# Side-chain changes in a nanobody designed against a bacterial HEPN domain-containing protein

Target, a bacterial HEPN domain-containing protein: MSQTEIRALLEKAKASLAAAQTLLREGYDDFAASRGYYAMFYVAEALLLALGHSYSKHAAVIAAFGREYAKTGVLDPKFHRLLLDAYRIRNVGDYEIGTPVPKEKAEDICHWAAEFIQAAETYLSKKSSSE

Starting nanobody, numbered sequentially rather than by an antibody scheme: QVQLVESGGGLVQAGGSLRLSCTASGYISSNAMFAWYRQAPGKERELVAAIDQEWDAVYADSVKGRFTISRDNTKNTVSLQMDSLKPEDTAVYYCNAVTGTATSFTVRSFWGQGTQVTVSS

Computed backbone of the complex, before any changes:
Amino acid sequence: MSQTEIRALLEKAKASLAAAQTLLREGYDDFAASRGYYAMFYVAEALLLALGHSYSKHAAVIAAFGREYAKTGVLDPKFHRLLLDAYRIRNVGDYEIGTPVPKEKAEDICHWAAEFIQAAETYLSKKSSSE
Amino acid sequence: QVQLVESGGGLVQAGGSLRLSCTASGYISSNAMFAWYRQAPGKERELVAAIDQEWDAVYADSVKGRFTISRDNTKNTVSLQMDSLKPEDTAVYYCNAVTGTATSFTVRSFWGQGTQVTVSS
């Protein structure tokens, strides 16, 4: 049951990244950054669900991922920093009126999302093998 | 194999309305992003609207407030309601679906053959 939900979250992450890449190509850099952030967010949710945890707020998911995976070194700590960076970039319009997300930042988030998906899939496949 | 089939195009007077529909045959992931693109004669194809698996939608600036994209996953359909049509909306409209693949960098894209929309003044 939870393995099916974890797989569904990873599929959502991959779909969100595909959407982000399409929107980036079409010049919708703000929306591309948003979809890229959500790709990373779904990866974090999948990893936390693998520990039996789920949270209703974005900040709680990000903090819990940092605590359970990054601070412990289970995954490269950079992914917590990159997830935080993506979250802040996605929120720039909410805080800084009229400042669009630069195309380079939207590209960065898409790259970060791809790396994070790969790392999570590798970790989760090894965890299921050794348990 | 997935096929996308558009319908609902035609000739309409400026200020009028049309509703485009697109039905996917075969398997498409419920996580796909659906989109409508258009291409006017002599112009590059442009994104008109897109809607993702969370029903979050994006619109080209030229159509905001006039066009509404919607999807029905149970029927594998995506629709574009076009209101307050202008002559500059005249184009071939294409249905598009985008999915992820097993590899995280690969985008799989499916296209319909297009439906003509003509808005007369």

All structures and all effects on binding described here are computed, not measured.

## 1. Q53F

Q53F likely favors complex formation. In the binder's CDR2 loop, Gln53 hydrogen-bonds to the target's Ser16. Phe53 gives up that bond and lies against Lys12, Ala15 and Tyr42. A methyl group, an aromatic ring and the hydrocarbon stem of a lysine all suit a phenyl ring, so burying this surface probably outweighs the lost polar contact. The change is carried forward.

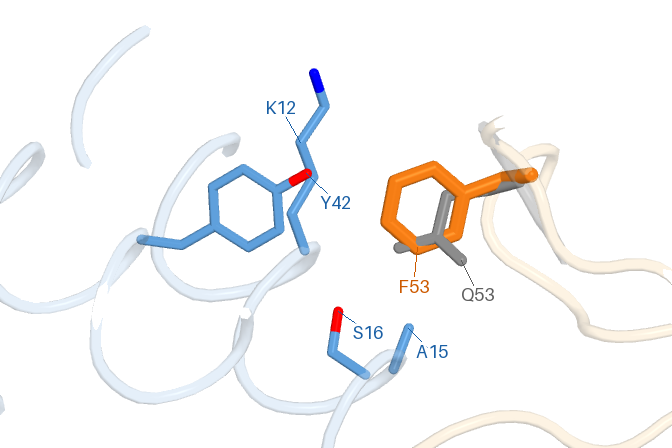
Q53F with target Lys12, Ala15, Ser16 and Tyr42, showing the old side chain in gray, the new one in orange and target residues in blue. The close-ups each come from a single predicted structure, whose polar contacts are dashed; the text follows the consensus of the predictions, so the two can differ.

## 2. G100L

With G100L in place, predicted binding is much weaker than for the best design so far. Gly100, in CDR3, only grazes the target's Lys14, Ala15 and Ala18. Leu100 reaches Glu11 and Lys14, but the binder's Phe53 loses Tyr42. The loop may need glycine's small size or backbone freedom to sit close to this helix. Glycine is retained.

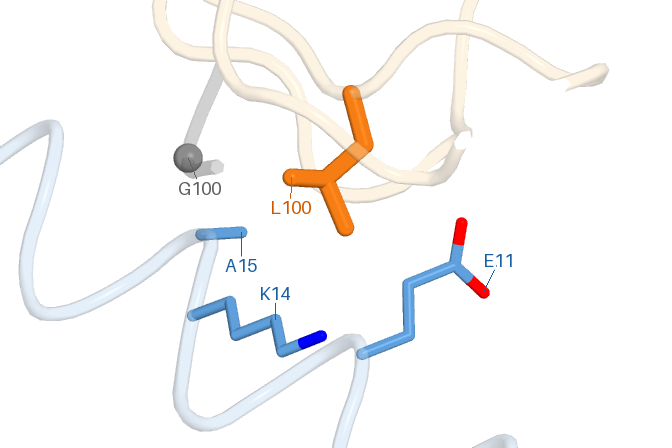
G100L with target Glu11, Lys14 and Ala15, the old binder laid onto the new pose.

## 3. E54I/V58H

The computed effect of E54I/V58H on binding is strongly unfavorable. Before these CDR2 changes, Glu54 hydrogen-bonds to the target's Tyr42, and Val58 rests against Tyr28 and Phe31. The variant cannot be placed reliably on the target, so its contacts are unknown. Isoleucine cannot make the side-chain hydrogen bond, and histidine is larger and more polar than valine. Either could be responsible, and neither is kept.

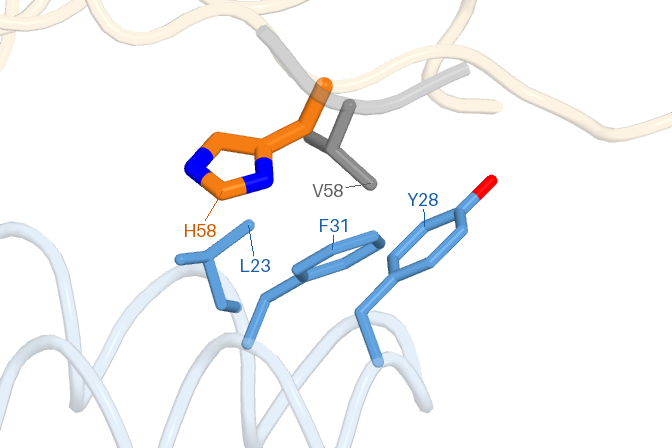
V58H with target Leu23, Tyr28 and Phe31.

## 4. F105M

Following F105M, predicted affinity increases relative to the best design so far. Phe105, in CDR3, makes only glancing contact with the target's Gln21 and Ala114. Met105 settles against Ala114, and the neighboring binder residue Ser104 gains contact with Ile117. A flexible nonpolar chain seems to fit this helical surface better than a rigid ring. F105M is carried forward alongside Q53F.

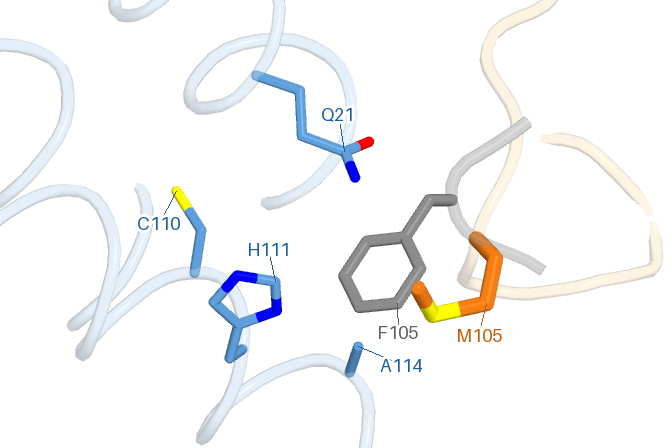
F105M with target Gln21, Cys110, His111 and Ala114.

## 5. M33L/A102Y

M33L/A102Y appears highly detrimental to binding in the model. Met33, in CDR1, covers the target's Ala19, Thr22 and Leu23, whereas the shorter Leu33 misses Leu23. In CDR3, Tyr102 keeps the backbone hydrogen bond that Ala102 makes to the target's Lys14 and adds contact with Arg7.

Elsewhere, the binder's Ala60 gains a backbone hydrogen bond to Tyr28, while its Val107 loses Gln21. The added contacts evidently do not compensate, although this variant cannot separate the two changes. Both are discarded.

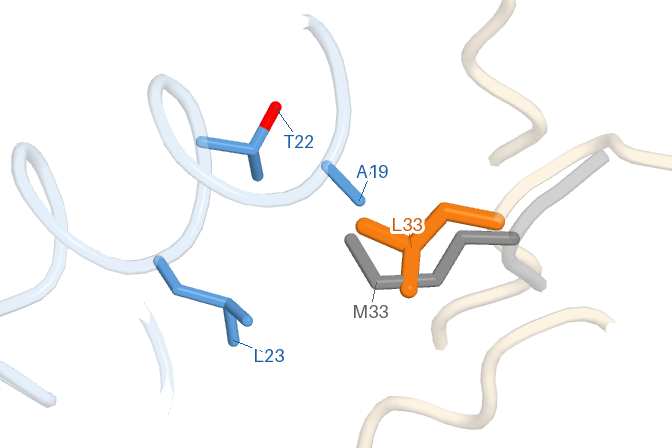
M33L with target Ala19, Thr22 and Leu23.

## 6. A102Y

For the A102Y variant, we would expect binding to be much weaker than for the best design so far. Here Tyr102 only brushes the target's Lys14, and the backbone hydrogen bond is gone. The binder's Glu54 gains a salt bridge to Lys12, but Phe53 loses Tyr42 and Val107 again loses Gln21.

Tyrosine alone is thus enough for a large predicted loss. Since the backbone bond survives in variant 5, a more consistent explanation is that the bulky ring disturbs how CDR3 sits. Ala102 stays.

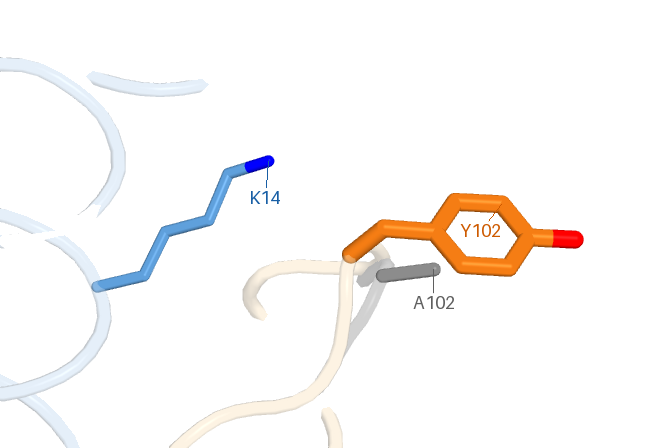
A102Y with target Lys14.

## 7. G100L

G100L, now in the design carrying Met105, likely disfavors complex formation by a wide margin. Leu100 replaces glycine's light contacts with packing against the target's Lys14 and Leu17. In exchange, the binder loses the Ala102 backbone bond to Lys14, the Ser104 contact with Ile117 and the Phe53 contact with Tyr42. Losses in both CDR3 and CDR2 suggest that making room for leucine shifts the binder. The change is dropped.

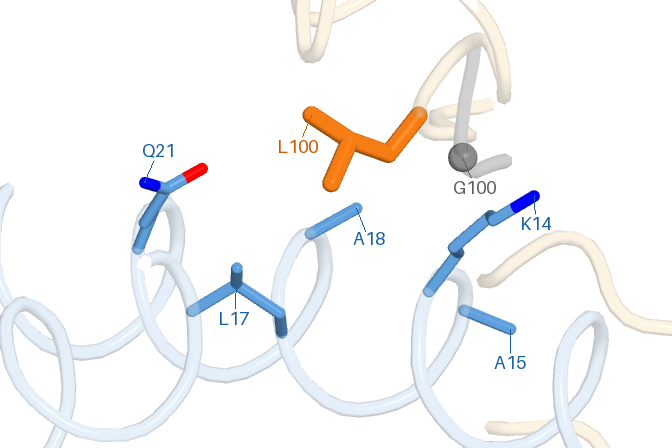
G100L with target Lys14, Ala15, Leu17, Ala18 and Gln21.

## 8. N31I

With N31I in place, modelled binding is weaker than for the best design so far. Asn31, in CDR1, lies against the target's Ala15, but Ile31 finds no stable contact. The binder's Ala32 takes over Ala15, Phe53 trades Tyr42 for Ser16, and Val58 gains Leu23. Meanwhile Met33 loses Ala19 and Val98 loses Ala18. The branched side chain may reshape the loop, and its extra hydrophobicity offers little when it does not meet the target. Asn31 is retained.

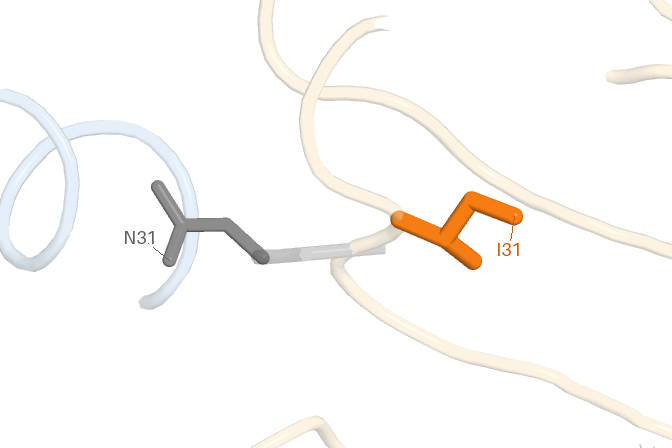
N31I, with the old binder laid onto the new pose and no target residue close enough to draw.

## 9. F53E

The predicted effect of F53E is strongly unfavorable. Glu53 exchanges the ring's packing against the target's Lys12 and Tyr42 for a hydrogen bond to Ser16 and a salt bridge to Arg35. The binder's Glu54 also pairs with Lys12, while Met105 loses Ala114.

Glutamine and glutamate both bond to Ser16, and both fare worse than phenylalanine. This site seems to reward nonpolar coverage over polar pairing, perhaps because polar groups must shed water to bind. Phe53 stays.

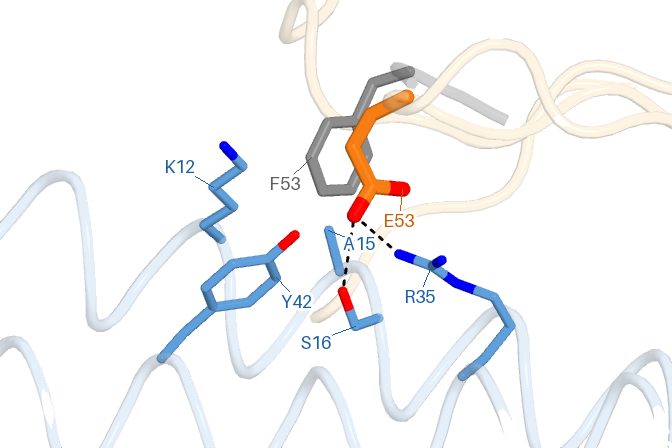
F53E with target Lys12, Ala15, Ser16, Arg35 and Tyr42.

## 10. D56R/A57T

Computed affinity increases following D56R/A57T, with the best design so far as reference. In CDR2, Asp56 forms a salt bridge with the target's Arg35. Arg56 instead brings a like charge close to Arg35 while lying against both it and Tyr38. Position 57 only skims Phe31, whether as alanine or threonine. The binder's Val58 also gains Leu23, and Ser104 gains Ala114.

Arginine's long chain and flat guanidinium group can stack against aromatic rings and other arginines, which may offset the repulsion. Neither change is tested alone, so the gain belongs to the pair, and both are carried forward.

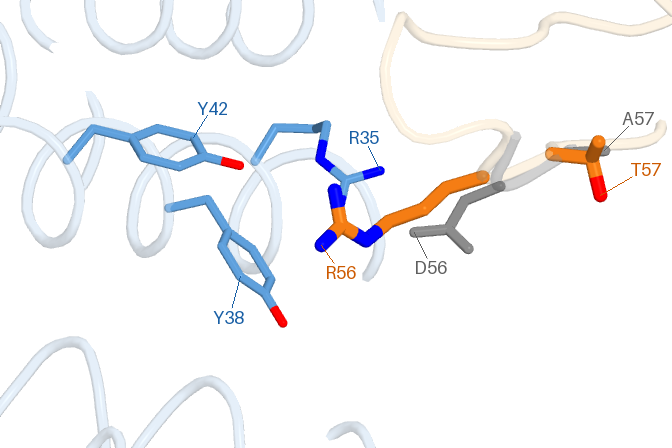
D56R/A57T with target Arg35, Tyr38 and Tyr42.

## 11. G100L

G100L, in the design that now includes Arg56 and Thr57, appears highly detrimental to predicted binding. Leu100 contacts the target's Lys14, but the binder's Ser104 loses both its packing on Ala114 and its hydrogen bond to that residue's backbone. The lost contacts vary among the backgrounds, yet leucine disrupts some other part of the interface each time, consistent with a need for a small or flexible residue. Gly100 remains.

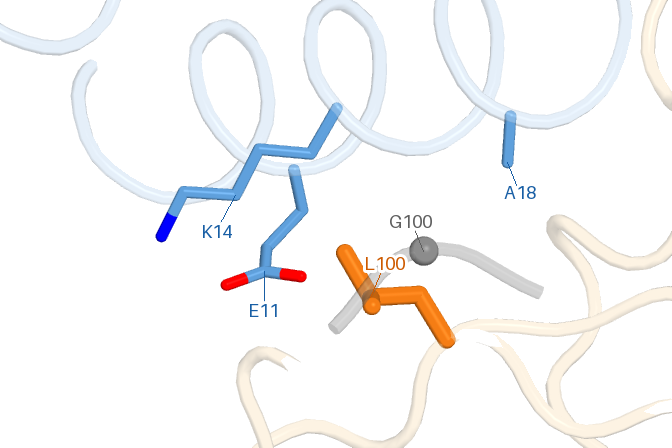
G100L with target Glu11, Lys14 and Ala18.

## 12. A32V/M33L

For the A32V/M33L variant, we would expect weaker binding than for the best design so far. CDR1 position 32 has no stable target contact as either residue, and Leu33 here keeps methionine's contacts with Ala19, Thr22 and Leu23.

The differences arise in and around CDR2. The binder's Phe53 loses Tyr42, and Arg56 loses Arg35 and Tyr38. In return, Asp52 meets Phe31, Glu54 forms a salt bridge with Arg35, and Tyr59 makes a backbone hydrogen bond to Tyr28. Contacts at the changed positions do not explain the result, and neither change is isolated or kept.

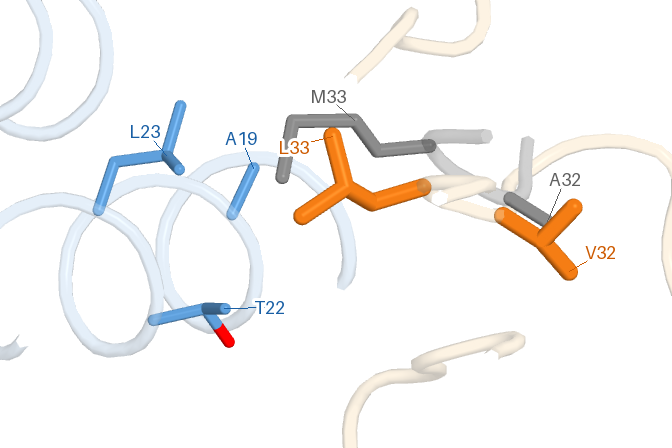
A32V/M33L with target Ala19, Thr22 and Leu23.

## 13. V98F

V98F likely disfavors complex formation strongly. Val98, at the base of CDR3, sits against the target's Ala18. With phenylalanine, the model yields no trustworthy arrangement of the complex. A compact side chain facing a helical alanine probably has little room to grow, although no clash can be confirmed. Valine is retained.

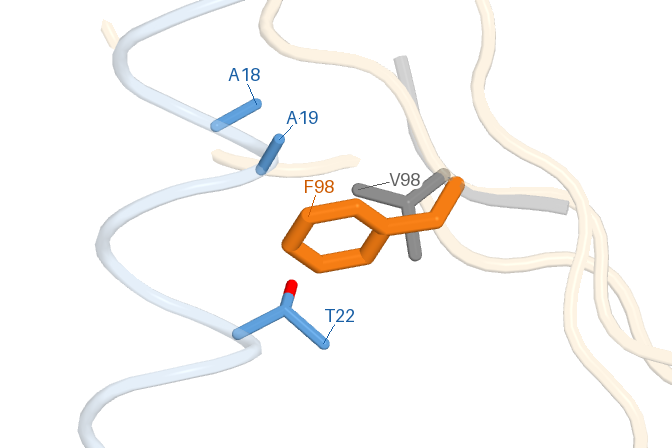
V98F with target Ala18, Ala19 and Thr22, the variant laid onto the earlier design's pose.

## 14. N31V

With N31V in place, predicted binding is much weaker than for the best design so far. Like isoleucine, Val31 loses asparagine's contact with the target's Ala15 and finds no lasting replacement. The binder's Ala32 again takes over Ala15, and Phe53 again trades Tyr42 for Ser16. A hydrogen bond gained between framework Tyr37 and the target's Glu26 does not make up the difference. The shared pattern suggests that nonpolar, β-branched residues alter the seating of CDR1, so Asn31 stays.

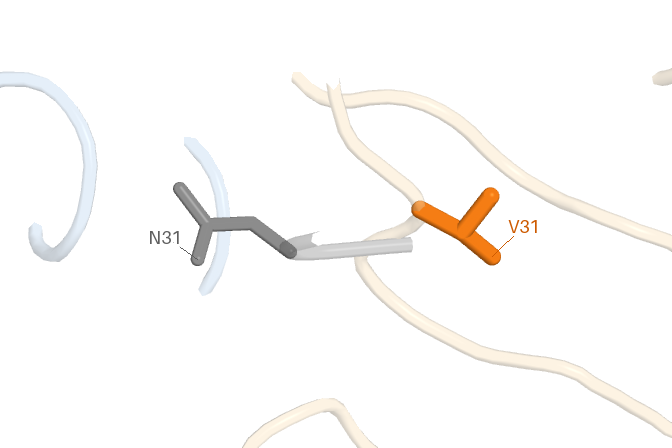
N31V, with the old binder laid onto the new pose and no target residue near enough to draw.

## 15. T106S

The computed effect of T106S on binding is essentially neutral. CDR3 position 106 has only marginal contact with the target's Gln21 as either residue, so threonine's extra methyl group probably contributes little. The binder's Tyr37 gains a hydrogen bond to Glu26 without an evident net benefit. Thr106 is kept.

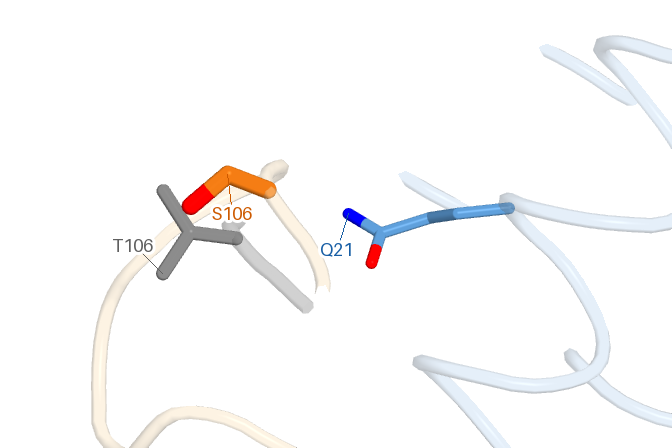
T106S with target Gln21.

## Best design and what the predictions favor

The best design overall is variant 10, which carries Q53F/D56R/A57T/F105M. It is predicted to bind far better than the starting nanobody, and its interface is modelled with confidence.

Final sequence: QVQLVESGGGLVQAGGSLRLSCTASGYISSNAMFAWYRQAPGKERELVAAIDFEWRTVYADSVKGRFTISRDNTKNTVSLQMDSLKPEDTAVYYCNAVTGTATSMTVRSFWGQGTQVTVSS

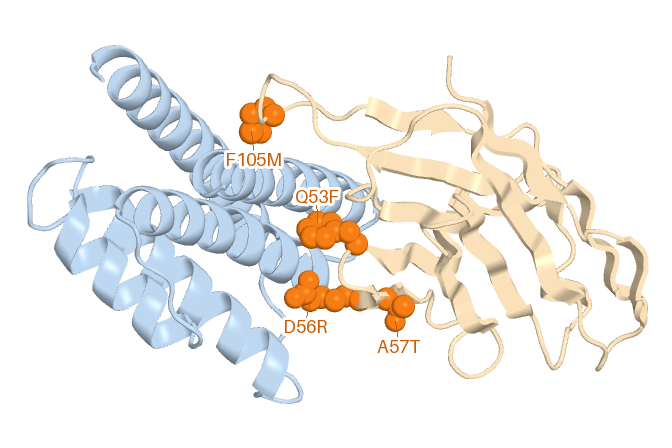
The whole final complex, with the target in pale blue, the binder in pale orange and side chains that differ from the start as orange spheres.

The predictions favor close nonpolar packing along the target helix that runs from Lys12 to Glu26. The binder's Asn31 meets Ala15, Met33 covers Ala19, Thr22 and Leu23, and the compact Val98 and Val107 flank Ala18. Val58 and framework Leu47 extend this surface to Tyr28, while Tyr37 hydrogen-bonds to Arg25.

In CDR2, they favor an aromatic ring at position 53, spanning the target's Lys12, Ala15 and Tyr42, over glutamine or glutamate. Asp52 supplies a salt bridge to Arg35, and Glu54 a hydrogen bond to Tyr42. Arg56 with Thr57 is preferred to the starting pair, despite the nearby like charge. In CDR3, flexible Met105 is favored against the target's His111 and Ala114, with Ser104 beside it at Ala114 and Ile117. Position 106 tolerates serine or threonine.

The predictions disfavor added bulk at binder positions 98, 100 and 102, and nonpolar β-branched residues at 31. E54I/V58H and both pairs containing M33L also fare poorly, though those changes are not tested alone, apart from A102Y. Above all, a new hydrogen bond or salt bridge is not expected to help reliably when it comes at the cost of existing packing.